# An antibody Fv interface with archaeal V-type ATP synthase subunit F

The target was V-type ATP synthase subunit F from Archaea.

Target sequence: MLLRKLMDGCLNLKVAAVGDPVFISGFMLAGAEGFEATSGEEVIKLVRELTESGRYGLVVLPERFVEETKELRSKLIREGRIVPIFAFIPDYTGVKGRRVEELKRSISLAVGAELKL

Starting Fv, numbered sequentially along each chain: VH: QVQLVQSGAEVKKPGASVKVSCKASGYDILKANFHWVRQAPGQGLEWMGRINPKYDLEKYAPRLQDRVTMTRDTSTSTVYMELSSLRSEDTAVYYCARDEATYGPIRDALAYWGQGTTVTVSS VL: DVVMTQSPLSLPVTLGQPASISCKSSQSLLDDYGYNRLNWFQQRPGQSPRRLIYKASDRSSGVPDRFSGSGSGTDFTLKISRVEAEDVGVYYCMQDVEVPYTFGQGTRLEIK

None of these binders was made or tested, and all structures and binding effects are computed predictions.

## Heavy-chain CDR-H1 and CDR-H2

When heavy-chain E58→L was introduced, predicted binding improved greatly. In the starting design, this CDR-H2 glutamate formed a salt bridge with target R55, whereas the leucine only grazed target E52 and S53. Light-chain Y33 gained contact with target E41, while heavy-chain N52 stopped resting against target E49 and heavy-chain K59 lost its hydrogen bond to the backbone of target E52.

These contacts did not readily explain so large a gain, although removing a negative charge near target E52 may have helped. This candidate became the best design so far.

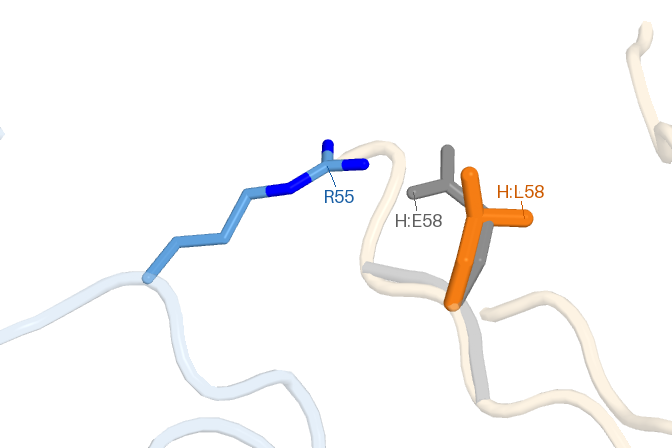
Heavy-chain E58→L beside target R55, with the old side chain in gray, the new one in orange and the target's residues in blue. Throughout, dashed lines are the polar contacts of just the one model drawn; the discussion ignores those that don't recur across predictions.

Heavy-chain N33→H + R50→Y was expected to lower affinity. The histidine kept the asparagine's hydrogen bond to target E49 and also leaned against that residue, while heavy-chain L57 lost contact with it. The tyrosine replaced the arginine's salt bridge to target E52 with a hydrogen bond. Giving up a charge pair was a plausible cost, but neither change was tried alone, and both were dropped.

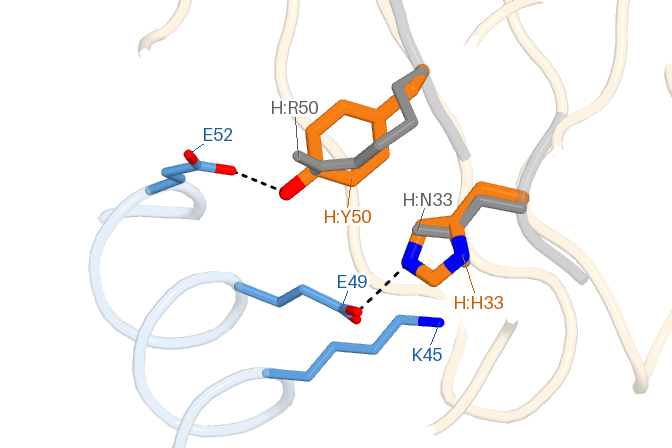
Heavy-chain N33→H + R50→Y with target K45, E49 and E52.

## The middle of CDR-H3

Put simply, heavy-chain G104→F made the modelled binder stick far less tightly. The glycine had no stable contact with the target, and the phenylalanine variant could not be placed reliably, so contacts offered no explanation. The loop may have needed glycine's small size or its unusual backbone freedom. Glycine stayed.

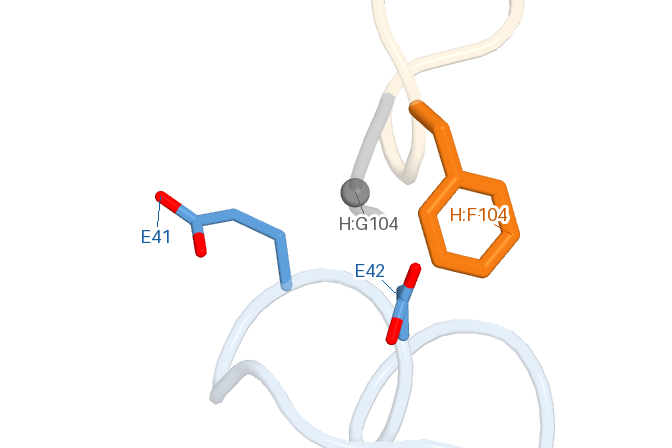
Heavy-chain G104→F laid onto the earlier design's pose, near target E41 and E42.

With heavy-chain Y103→W, predicted binding weakened sharply. The tyrosine had made no persistent target contact, and the tryptophan left the binding arrangement uncertain. The larger ring may have been hard to accommodate in this loop, though no contact showed that. The change was not kept.

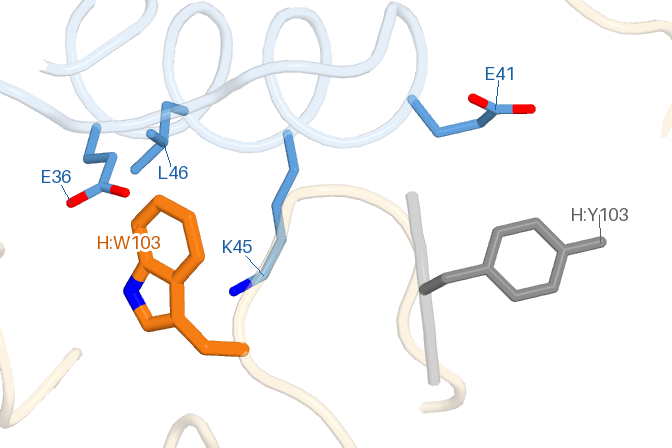
Heavy-chain Y103→W superimposed on the earlier design's pose, with target E36, E41, K45 and L46.

## Along the target's strand and neighboring helix

Heavy-chain N52→R was expected to reduce affinity. The asparagine had hydrogen-bonded to target E49. Arginine formed a salt bridge there and lay against target L46, but it also brought a positive charge close to target K45. Elsewhere, heavy-chain D99 paired with target K45, light-chain D32 met target I44, and heavy-chain L57 lost contact with target E49.

With opposite charges on adjacent turns of the target helix, a small neutral side chain may have suited this spot better than a long charged one. Asparagine was retained.

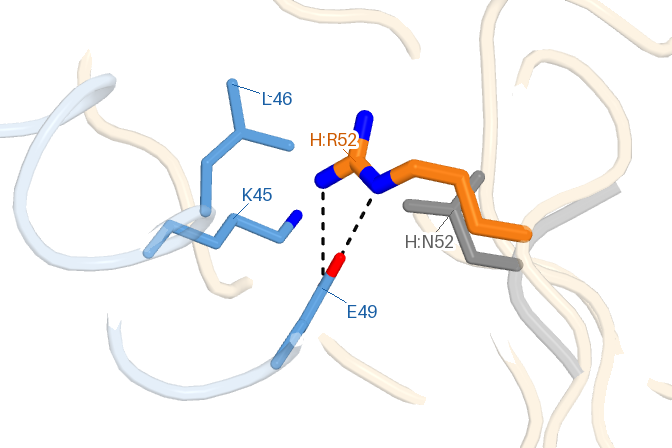
Heavy-chain N52→R among target K45, L46 and E49.

In short, heavy-chain Y55→V made the binder hold on much less tightly in the prediction. The tyrosine had rested against target F35 in the strand and L46 in the helix, and had hydrogen-bonded to the backbone of target E36. No dependable complex emerged with valine, which probably lacked the reach to replace the ring and had no side-chain group for hydrogen bonding. The candidate was set aside.

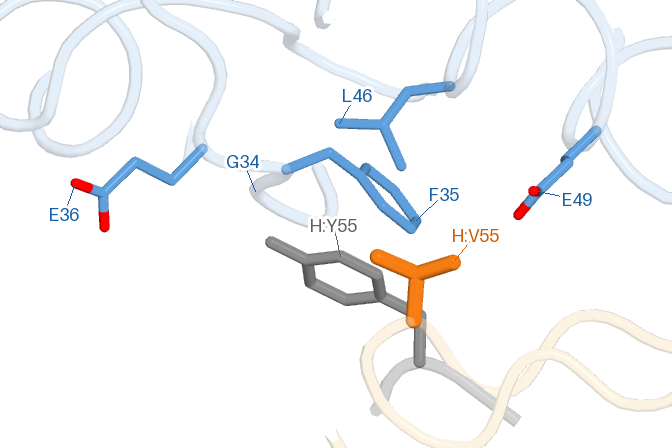
Heavy-chain Y55→V laid onto the earlier design's pose, near target F35, E36 and L46.

When heavy-chain Y103→F + G104→P was introduced, computed binding fell steeply. Neither original residue had a stable target contact, and the variant's position on the target was uncertain. Proline restricts the backbone, so the result fitted a need for glycine at position 104, but the loss of the tyrosine hydroxyl could also have mattered. Neither change was carried forward.

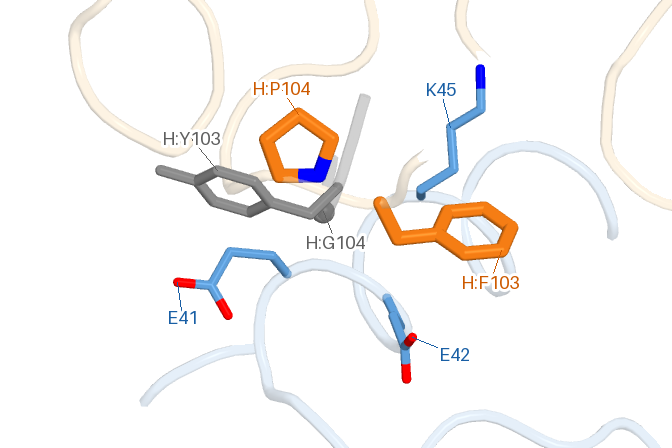
Heavy-chain Y103→F + G104→P with target E41, E42 and K45.

Heavy-chain Y55→G + light-chain Y33→D was expected to lower affinity greatly. The first change removed the ring that met target F35 and L46, along with the hydroxyl. The second replaced a ring lying against target E41 and I44 with an acid that E41 might repel. No reliable complex was obtained, and the cost could not be divided between the changes. Both tyrosines stayed.

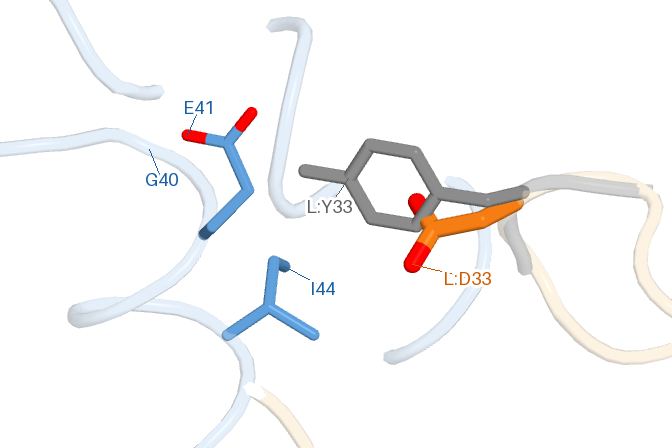
Light-chain Y33→D superimposed on the earlier design's pose, with target G40, E41 and I44.

## Around the charged face of the helix

Put simply, heavy-chain R107→D made the modelled binder stick more tightly. In the best design so far, this CDR-H3 arginine had sat close to the like charge of target R48. Aspartate instead settled against target K45 and formed a salt bridge with it. Heavy-chain P105 gained a backbone hydrogen bond to target R48, and heavy-chain N52 again rested against target E49. Light-chain D32 lost its salt bridge to target R48, and light-chain Y33 lost contact with target E41.

Turning repulsion into attraction at this basic patch probably outweighed those losses. The change joined heavy-chain E58→L in the best design so far.

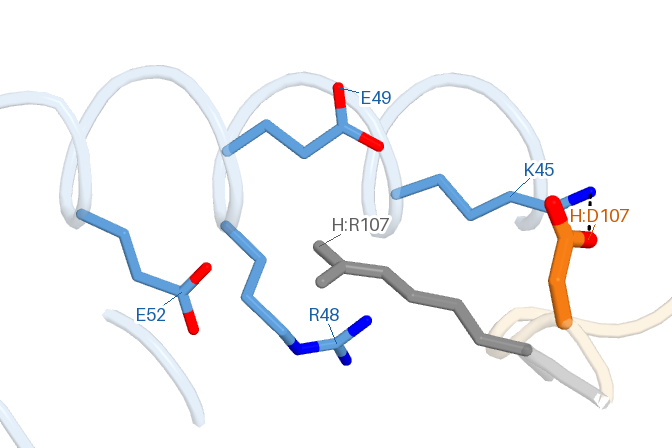
Heavy-chain R107→D with target K45, R48, E49 and E52.

With heavy-chain R50→N + Y55→I, predicted binding became much weaker. The binder sat differently on the target, and the asparagine offered no lasting contact in place of the salt bridge to target E52. Isoleucine touched target F35, E49, L50 and Y56, and its backbone hydrogen-bonded to target R55, but the tyrosine's links to target L46 and E36 were gone. The new contacts apparently did not repay the lost ones, and the pair was dropped.

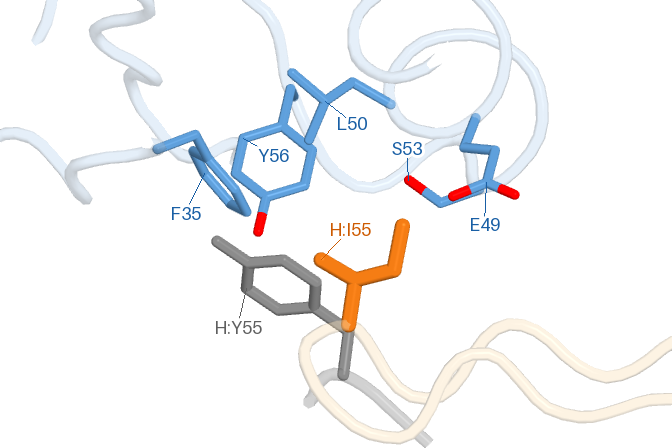
Heavy-chain Y55→I with the old binder laid onto the new pose, near target F35, E49, L50 and Y56.

Heavy-chain N33→R was expected to lower affinity. The asparagine's hydrogen bond to target E49 became a salt bridge, but the arginine pressed against both that glutamate and the positive target K45. Heavy-chain I106 gained contact with target E41. Meanwhile, heavy-chain T102 lost its backbone hydrogen bond to target K45, and heavy-chain P105 lost its contacts with target I44 and R48.

As at heavy-chain position 52, reaching the glutamate with arginine seemed to carry a cost at the neighboring lysine. The change was not kept.

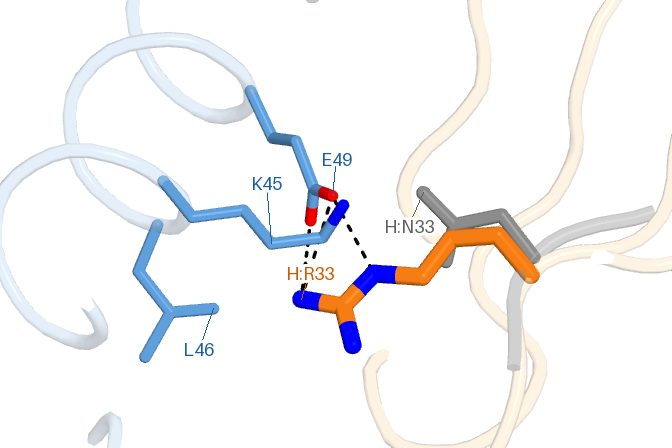
Heavy-chain N33→R beside target K45, L46 and E49.

In plain terms, heavy-chain Y55→W + P105→K greatly loosened the binder's predicted grip. Tryptophan preserved the tyrosine's contacts with target F35, L46 and the E36 backbone. Lysine still touched target I44 but lacked the proline's contact with target E41 and its backbone hydrogen bond to target R48. Heavy-chain K54 gained a salt bridge to target E42, heavy-chain L57 left target Y56, and light-chain D32 parted from target E71.

The contacts suggested that replacing proline was costly, although a penalty from the bulkier tryptophan could not be excluded. Both changes were discarded.

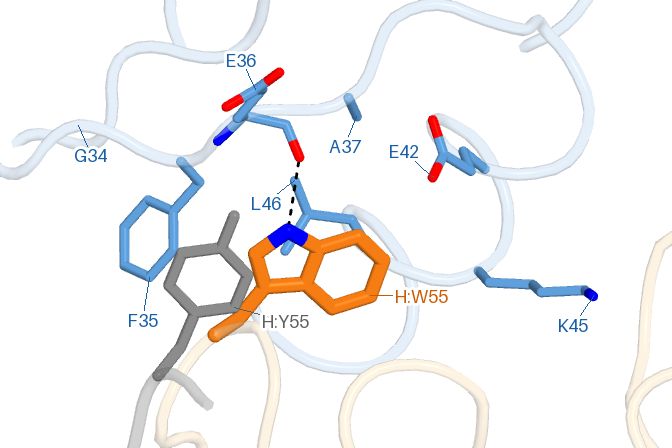
Heavy-chain Y55→W with target F35, E36, E42, K45 and L46.

When heavy-chain T102→W was introduced, predicted binding weakened. The threonine's backbone had hydrogen-bonded to target K45, whereas tryptophan made no consistent target contact. A side chain can influence where its backbone lies, and the large ring may have shifted this part of CDR-H3. Threonine remained.

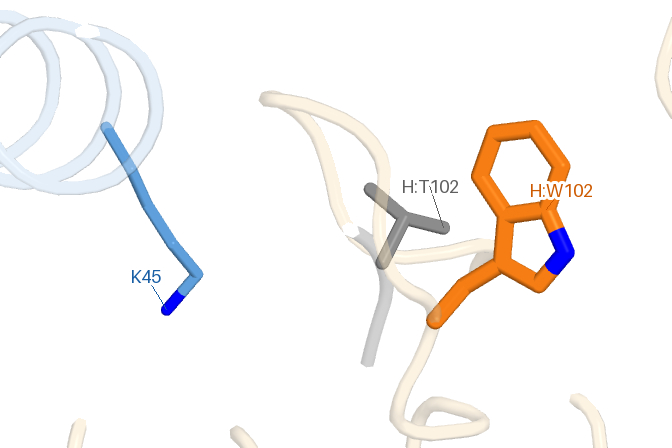
Heavy-chain T102→W beside target K45.

Heavy-chain R50→G was expected to cut affinity sharply. Glycine gave up the salt bridge to target E52 and supplied no stable contact of its own. Heavy-chain K59 paired with that glutamate instead, while heavy-chain P105 lost contact with target I44 and light-chain D32 was no longer close to the charge of target E71.

The substitute salt bridge was apparently not enough. This single change supported the inference that losing the arginine had also hurt the earlier paired candidates, and arginine stayed.

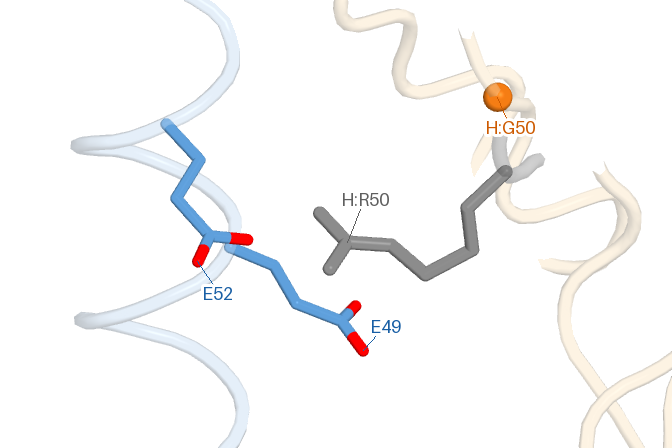
Heavy-chain R50→G with target E49 and E52.

## CDR-H3 and light-chain CDR-L1

Put simply, heavy-chain Y103→K + light-chain D32→L made the modelled binder stick more tightly. Tyrosine and lysine alike only brushed target E41. The light-chain aspartate had lain against target E71, acid beside acid, whereas leucine nestled against target E71, L72 and K75.

Leucine plausibly relieved that repulsion and added nonpolar contact, since even glutamate and lysine have hydrocarbon stems. Neither change was tried alone, however, so the new lysine may also have contributed. Both were carried forward.

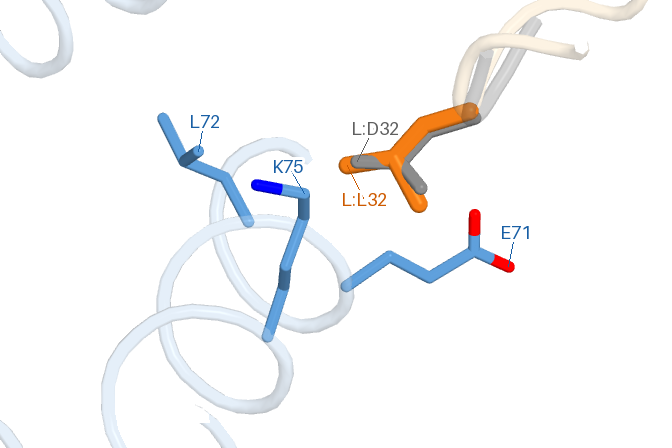
Light-chain D32→L with target E71, L72 and K75.

## The interface as a whole

The best design overall carried heavy-chain E58→L + Y103→K + R107→D and light-chain D32→L. It was predicted to bind far better than the starting design, and its interface was modelled with confidence.

Final sequences: VH: QVQLVQSGAEVKKPGASVKVSCKASGYDILKANFHWVRQAPGQGLEWMGRINPKYDLLKYAPRLQDRVTMTRDTSTSTVYMELSSLRSEDTAVYYCARDEATKGPIDDALAYWGQGTTVTVSS VL: DVVMTQSPLSLPVTLGQPASISCKSSQSLLDLYGYNRLNWFQQRPGQSPRRLIYKASDRSSGVPDRFSGSGSGTDFTLKISRVEAEDVGVYYCMQDVEVPYTFGQGTRLEIK

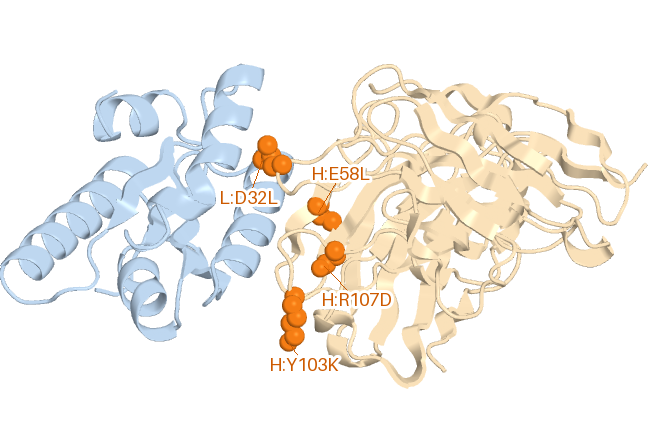
The whole final complex, with the target in pale blue, the binder in pale orange and the side chains that differ from the start as orange spheres.

The predictions favored matching the target's charged helix position by position. Heavy-chain R50 supplied a positive partner for target E52, and heavy-chain D107 a negative one for target K45. Target E49 was better served by the neutral hydrogen bonds of heavy-chain N33 and N52 than by arginines that also approached target K45.

Around these polar contacts, the predictions favored tyrosine at heavy-chain position 55, spanning target F35 and L46 and bonding to the E36 backbone. They preferred leucine to glutamate at heavy-chain position 58. The best design also placed light-chain L32 against target E71, L72 and K75, a change assessed only alongside heavy-chain K103, and kept light-chain Y33 against target I44. In CDR-H3 it retained heavy-chain T102, G104 and P105, whose backbones hydrogen-bonded to target K45 or R48.

The predictions argued against setting like charges side by side, removing heavy-chain R50, shrinking heavy-chain Y55, or adding larger aromatic side chains at heavy-chain positions 102 to 104, even where the existing residue seemed to make little contact.